# Designing a minibinder for a BrnT family toxin

The target is a bacterial BrnT family toxin.

Target sequence: MWLDLSQSEGFEWDEGNQAKSLEKHGITQLETEESFFNFYIVFPDQRHSQTEKRFGMYGQTQAGKLLFVAFTIRTRRIRIISARPANKKERKTYEETYKKAA

Starting binder: QVINFNLGLAIRYLARRVERLKRDGRKFGKEDIDELEEKLEELKDEERRLKRKIREARERGESPEVIREIRRRYRDRAKDIIRKALEILRKQ

Folding the sequences together gives this model.
């Protein structure tokens, strides 16, 4: 599946989801948004795509913290569902993919 | 799907943030907003130049490798611009 975010008008947040990401993982709204402006890997989230297309992505904050971000596209905006630090396996995938793309 | 950088998203994102700050930016001073507007104009300039460079290269029959290098160069400059804008936004 091909996803083109170049026409997206920005980000949209549910205040409840933003609060959960901050409280549970210490990940701010700005950190999550930053991660879309570095090298990132995006893929479909098939477990949650029955009624609404959901995506996952691995991207880095400006400080280099690697995140997993779940999101959907609504009304030409990126609607953030959740953000958390990536685990070891996800970090390995990101690093290997980056080397292949370099 | 792998994305190195999305210039269109960066421009639209920064434009929205600047508009919101101009209307309700009680925490930002005029100098920071002016600097963010400058970064936005720099991104738009980079996009215009990129489009022109790609068009000219295609008209000359340049190889796909040349086209990719043009895109890489403009991507790297745009990344630096948005990074500086994000640093300003982080002051909140």
């Amino acid at each position: 599946m091909w996803l083109d975010l170049s026409q997206s008008e920005g980000f949209e947040w549910d205040e409840g989801n933003q609060a959960k990401s901050l409280e549970k993982h210490g990940i701010t709204q700005l950190e999550t948004e930053e991660s879309f402006f570095n090298f990132y890997i995006v893929f479909p989230d098939q477990r949650h795509s029955q009624t609404e297309k959901r995506f996952g992505m691995y991207g880095q904050t400006q400080a280099g913290k690697l995140l997993f971000v779940a999101f959907t596209i609504r009304t030409r905006r990126i609607r953030i569902i959740s953000a958390r630090p990536a685990n070891k396996k996800e970090r390995k995938t990101y690093e290997e993919t980056y080397k292949k793309a370099a | 799907q792998v994305i190195n950088f999305n210039l269109g998203l960066a421009i639209r994102y920064l434009a929205r943030r600047v508009e919101r700050l101009k209307r309700d930016g009680r925490k930002f001073g005029k100098e920071d907003i002016d600097e963010l507007e400058e970064k936005l104009e720099e991104l738009k300039d980079e996009e215009r130049r990129l489009k022109r460079k790609i068009r000219e290269a295609r008209e000359r029959g340049e190889s796909p490798e040349v086209i990719r290098e043009i895109r890489r160069r403009y991507r790297d400059r745009a990344k630096d611009i948005i990074r500086k804008a994000l640093e300003i936004l982080r002051k909140q």

All structures and binding changes here are computer predictions, not measurements.

## Ile3Leu and Tyr13Trp

The starting binder serves as the first template. Its strand residue Ile3 pairs backbones with target Tyr40, while Tyr13, in helix 1, lies against target Phe11, Glu33 and Phe37 and hydrogen-bonds to Glu33. Substituting leucine and tryptophan is predicted to impair binding. Both keep those contacts, but binder Arg83 and Leu86 lose target Gln62. Either change could be responsible.

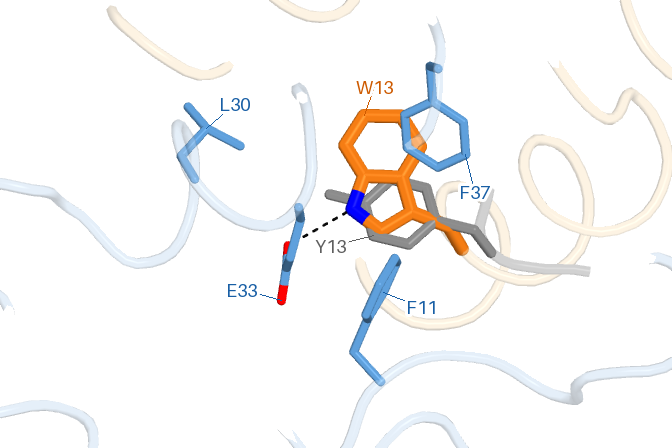
Tyr13Trp with target Phe11, Leu30, Glu33 and Phe37, showing the old side chain in gray, the new in orange and the target in blue. The close-ups each come from a single predicted structure, whose polar contacts are dashed; the text goes by what most predictions agree on, which may be fewer bonds.

## Ile3Leu

This candidate changes only binder Ile3, the partner of target Tyr40. Predicted binding is reduced. Leucine keeps the pairing and reaches target Met1 and Val42, but binder Gln1 no longer rests against Val42. Isoleucine branches close to the backbone, which may suit a strand better.

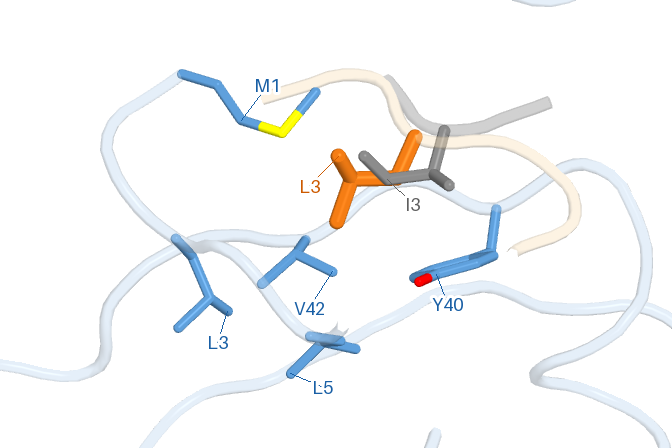
Ile3Leu with target Met1, Leu3, Leu5, Tyr40 and Val42.

## Ala10Phe

Ala10, in the binder's helix 1, touches target Phe37. Phenylalanine here brings a predicted loss. The new ring still meets Phe37, but binder Ile82 loses that residue and binder Leu9 loses target Ile78. The extra bulk probably crowds a snug spot.

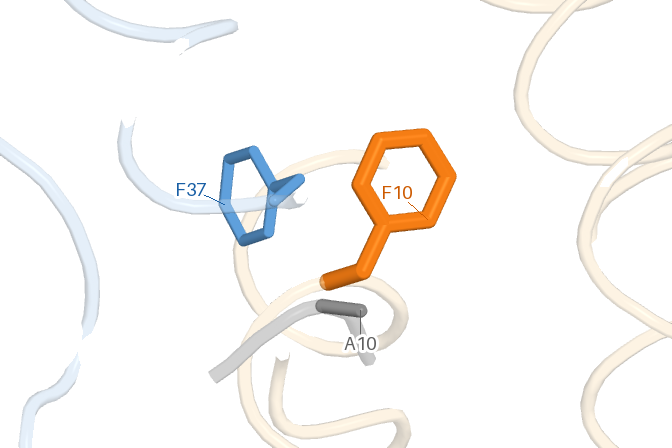
Ala10Phe with target Phe37.

## Tyr13Gln and Arg16His

Binder Tyr13 contacts target Phe11, Glu33 and Phe37, and Arg16 sits against the similarly charged target Arg77. Glutamine and histidine in their places are predicted to impair binding severely. The model finds no reliable placement for the binder. Losing the aromatic ring is a plausible cause, though the changes cannot be separated.

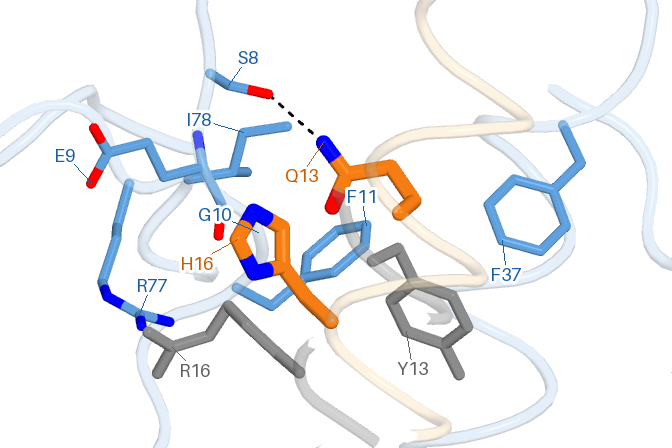
Tyr13Gln and Arg16His with target Ser8, Glu9, Gly10, Phe11, Phe37, Arg77 and Ile78.

## Gln1Leu

Gln1 begins the binder's strand, touching target Trp2, Leu3 and Val42. Its side chain hydrogen-bonds to the Leu3 backbone, and its own backbone pairs with Val42. With leucine, predicted binding is sharply reduced. These contacts give way to one with target Ile41, suggesting that the polar side chain holds the strand's end in place.

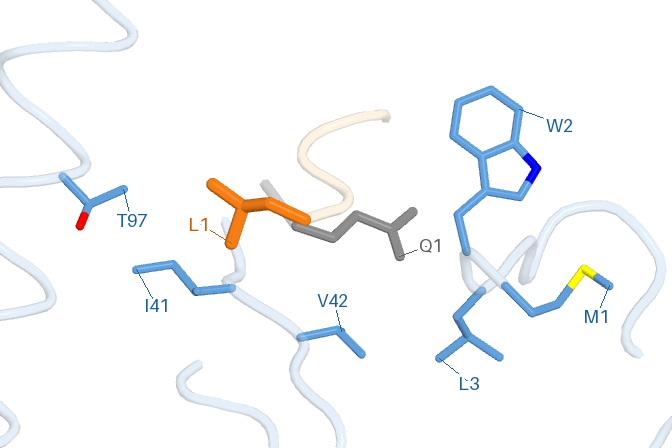
Gln1Leu with target Met1, Trp2, Leu3, Ile41, Val42 and Thr97.

## Ile3Leu and Ala10Phe

This candidate alters both binder Ile3, paired with target Tyr40, and Ala10, beside target Phe37. The result is a predicted loss. The new leucine touches Tyr40 without the backbone bond, and binder Leu9 again leaves target Ile78. Neither change appears to compensate for the other.

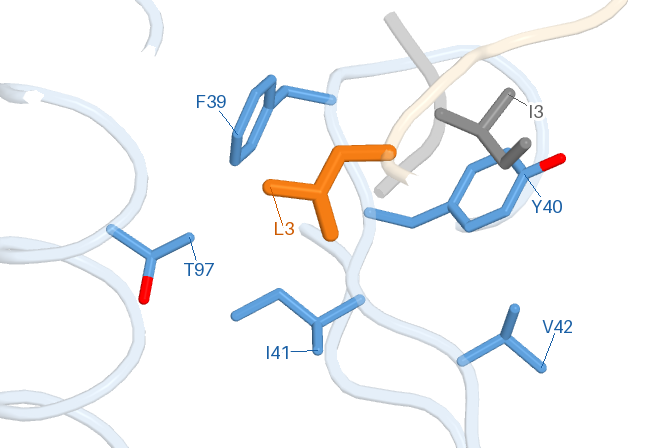
Ile3Leu with target Phe39, Tyr40, Ile41, Val42 and Thr97.

## Arg17Gln and Leu89Phe

Binder Arg17, in helix 1, forms a salt bridge with target Glu33, while Leu89, in helix 3, only grazes target Leu30. Glutamine and phenylalanine give a large predicted loss, with no dependable binding arrangement. Neutral glutamine cannot supply the salt bridge, but the bulkier ring may also contribute.

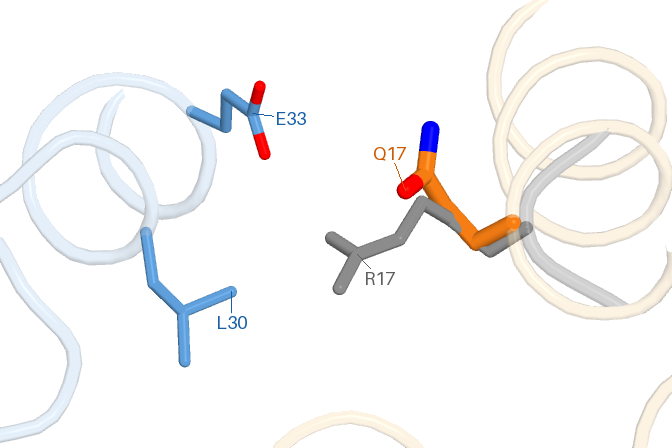
Arg17Gln, overlaid on the template's pose, with target Leu30 and Glu33.

## Gln1Val and Arg12Ile

Binder Gln1 hydrogen-bonds to the target's Leu3 backbone. Arg12, in helix 1, hydrogen-bonds to target Gln7 and touches Glu9. Predicted binding drops steeply with valine and isoleucine, and the binder's position becomes uncertain. Both changes put hydrophobic groups beside polar partners, so either might be at fault.

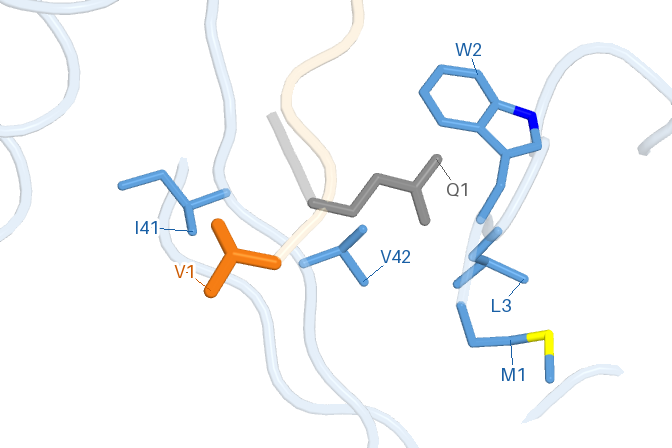
Gln1Val with target Met1, Trp2, Leu3, Ile41 and Val42.

## Arg12Lys

Here binder Arg12, which contacts target Gln7 and Glu9, becomes lysine. The change is predicted to improve binding, and this candidate becomes the template. Lysine gives up the Gln7 hydrogen bond but lies along target Gln7, Ser8 and Glu9. Its slimmer tip may fit this loop better while keeping a positive charge near the glutamate.

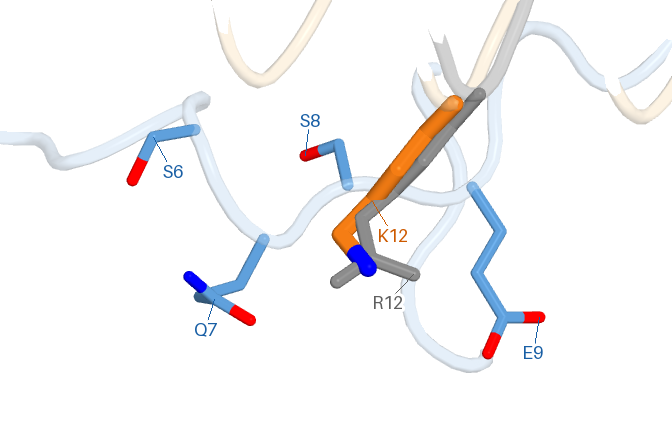
Arg12Lys with target Ser6, Gln7, Ser8 and Glu9.

## Gln1Asn and Arg90His

Binder Gln1 bonds to the target's Leu3 backbone, while Arg90, in helix 3, touches target Leu30 and forms a salt bridge with Glu34. Asparagine and histidine produce a large predicted loss. The binder shifts, both the Leu3 bond and the salt bridge vanish, and histidine bonds to target Glu33 instead. Either replacement may be too short for the original partner.

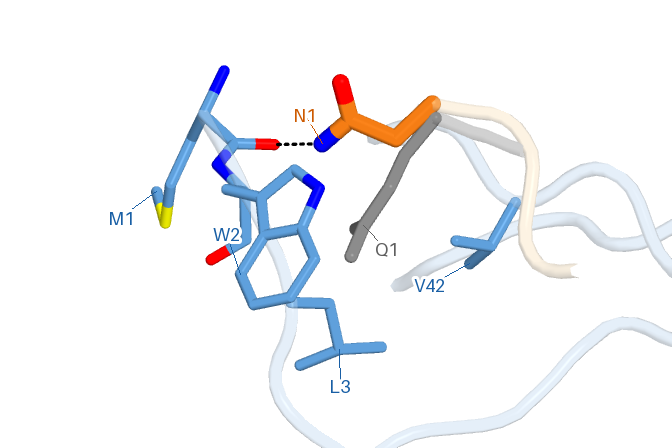
Gln1Asn with target Met1, Trp2, Leu3 and Val42.

## Ala10Phe and Tyr13Trp

Binder Ala10 and Tyr13 sit a helical turn apart, both touching target Phe37. Enlarging them together is predicted to impair binding greatly. No trustworthy complex emerges, perhaps because the rings overfill the space around Phe37.

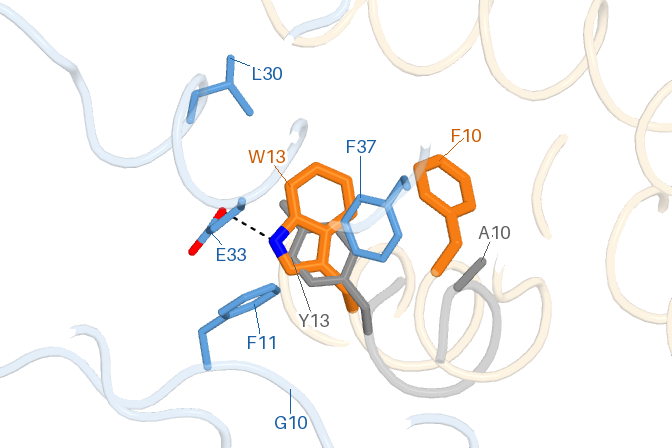
Tyr13Trp and Ala10Phe with target Gly10, Phe11, Leu30, Glu33 and Phe37.

## Asn4Lys and Leu21Ile

Asn4, in the loop after the binder's strand, touches target Phe39. Leu21, in helix 1, has no lasting contact with the target. Lysine and isoleucine bring a predicted gain, and both join Lys12 in the new template. Lys4 keeps Phe39 and hydrogen-bonds to the backbone of target Ala101, while Ile21 stays off the interface. Lysine's reach could explain the gain, but neither change is tested alone.

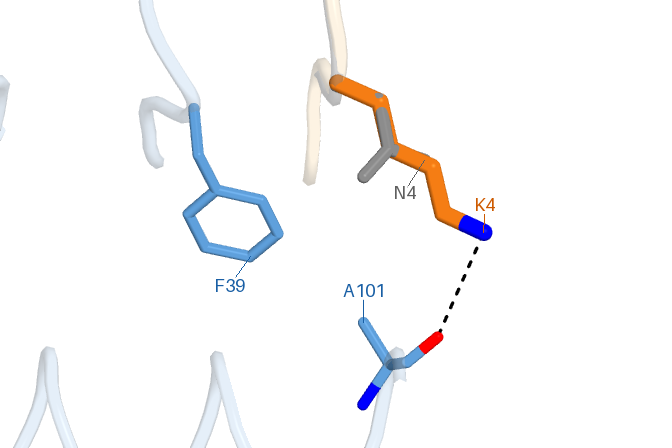
Asn4Lys with target Phe39 and Ala101.

## Tyr13Phe and Leu86Asp

Binder Tyr13 hydrogen-bonds to target Glu33, and Leu86, in helix 3, rests against target Glu34 and Gln62. With phenylalanine and aspartate, predicted binding is greatly reduced and the model cannot place the binder with confidence. Phenylalanine lacks the bonding hydroxyl, and aspartate would bring negative charge near Glu34. Both could matter.

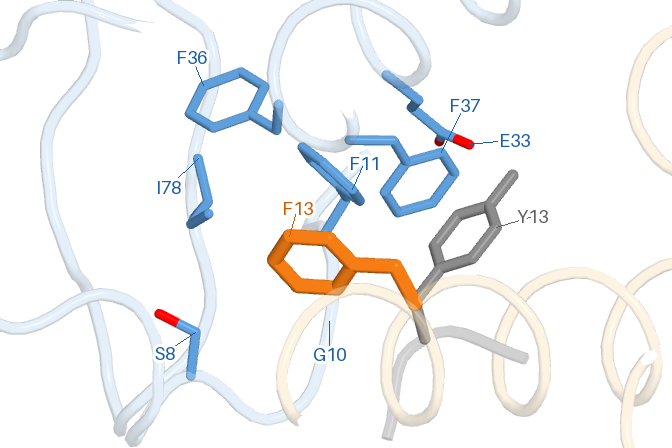
Tyr13Phe with target Ser8, Gly10, Phe11, Glu33, Phe36, Phe37 and Ile78.

## Ile3Leu and Ala10Phe with Lys4, Lys12 and Ile21

The current template still has Ile3 paired with target Tyr40 and Ala10 against target Phe37. Changing both gives a large predicted loss. Binder Lys4 takes over the Tyr40 pairing, the new leucine faces target Phe39, Tyr94, Tyr98 and Ala101, and binder Gln1 loses its hydrogen bonds. The strand appears to have slipped out of register.

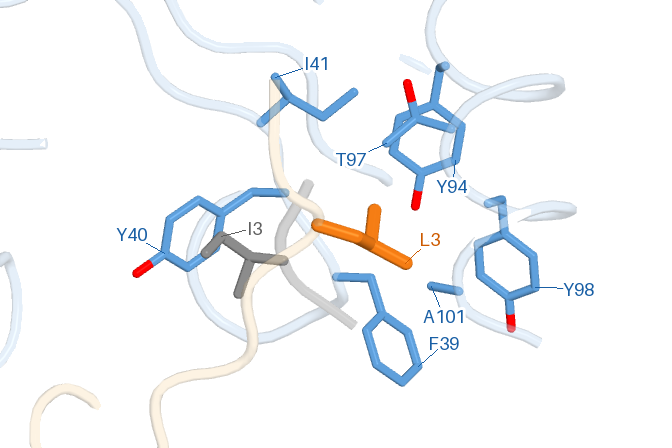
Ile3Leu, with the old binder overlaid on the new pose, beside target Phe39, Tyr40, Ile41, Tyr94, Thr97, Tyr98 and Ala101.

## Gln1Leu with Lys4, Lys12 and Ile21

Binder Gln1 still bonds to the backbones of target Leu3 and Val42. Leucine is predicted to impair binding substantially. This time the Val42 pairing survives, but the Leu3 bond does not, which points to the glutamine side chain as the important feature.

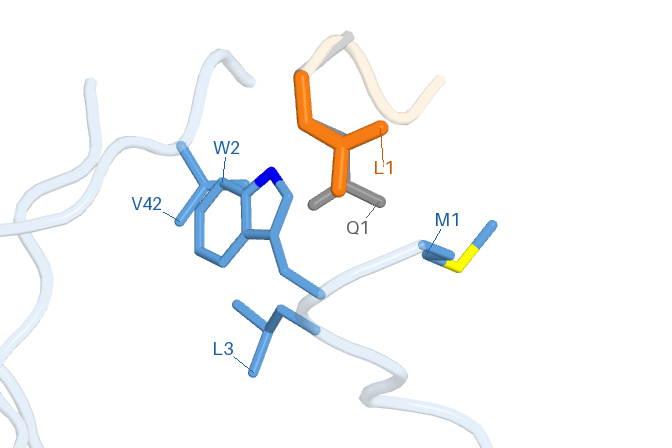
Gln1Leu with target Met1, Trp2, Leu3 and Val42.

## Ala10Phe with Lys4, Lys12 and Ile21

This candidate enlarges only binder Ala10, next to target Phe37. Predicted binding falls sharply. The ring touches Phe37, but binder Lys12 leaves target Gln7 and Ser8 and approaches the positively charged target Arg76. Crowding again seems to disturb helix 1.

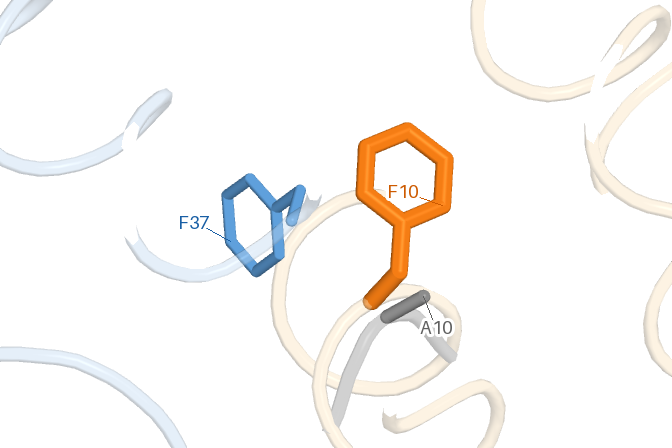
Ala10Phe with target Phe37.

## Arg72Met

Arg72, in the binder's helix 3, makes no consistent target contact. Methionine here causes a large predicted loss. It touches target Ala102 in a shifted complex where binder Leu9 loses target Ser8 and Ile78. The contacts do not explain why the binder moves.

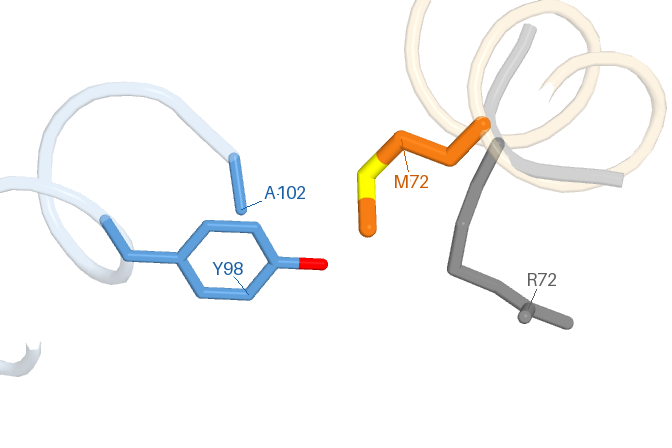
Arg72Met, with the old binder overlaid on the new pose, beside target Tyr98 and Ala102.

## Glu87Asp

Binder Glu87, also in helix 3, just brushes target Gln62. Shortening it to aspartate is predicted to impair binding. Asp87 gains a hydrogen bond to Gln62, but binder Lys4 loses its bond to target Ala101 and Lys12 loses target Ser8. Aspartate's weaker preference for helices may play a part.

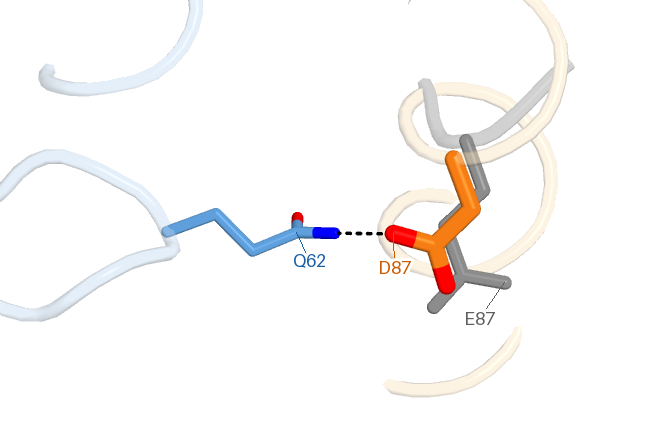
Glu87Asp with target Gln62.

## What this target wants from a binder

The best design carries Asn4Lys, Arg12Lys and Leu21Ile. Its predicted binding is much improved over the start, with a confidently modelled interface.

Final binder: QVIKFNLGLAIKYLARRVERIKRDGRKFGKEDIDELEEKLEELKDEERRLKRKIREARERGESPEVIREIRRRYRDRAKDIIRKALEILRKQ

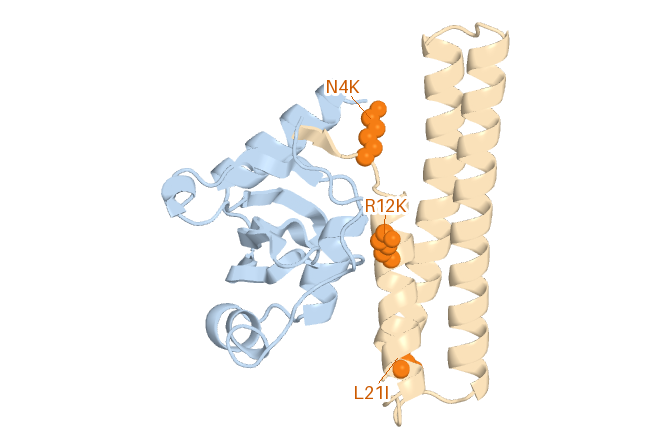
The final complex, with the target in pale blue, the binder in pale orange and the changed side chains as orange spheres.

The predictions favor a short binder strand paired with target Tyr40 and Val42. Position 1 suits glutamine, whose side chain reaches the target's Leu3 backbone, and position 3 prefers isoleucine to leucine. Lysine at position 4 reaches target Ala101, though its predicted benefit is seen only alongside Ile21.

Binder Phe5, Leu9, Ala10, Tyr13 and Ile82 form a hydrophobic cluster around target Phe37, where position 10 does better small. Tyr13 offers both a ring and a hydrogen bond to target Glu33, and lysine is favored at position 12 along the target's Gln7–Glu9 loop. Binder Arg17 and Arg90 pair with target Glu33 and Glu34, with Leu86 beside Glu34. These residues and Tyr13 look worth keeping, although each is changed only together with another.

The predictions argue against extra bulk near target Phe37, a hydrophobic residue at binder position 1, methionine at 72 and aspartate at 87. A new contact alone is a poor guide, since several candidates gain one while disturbing the fit elsewhere.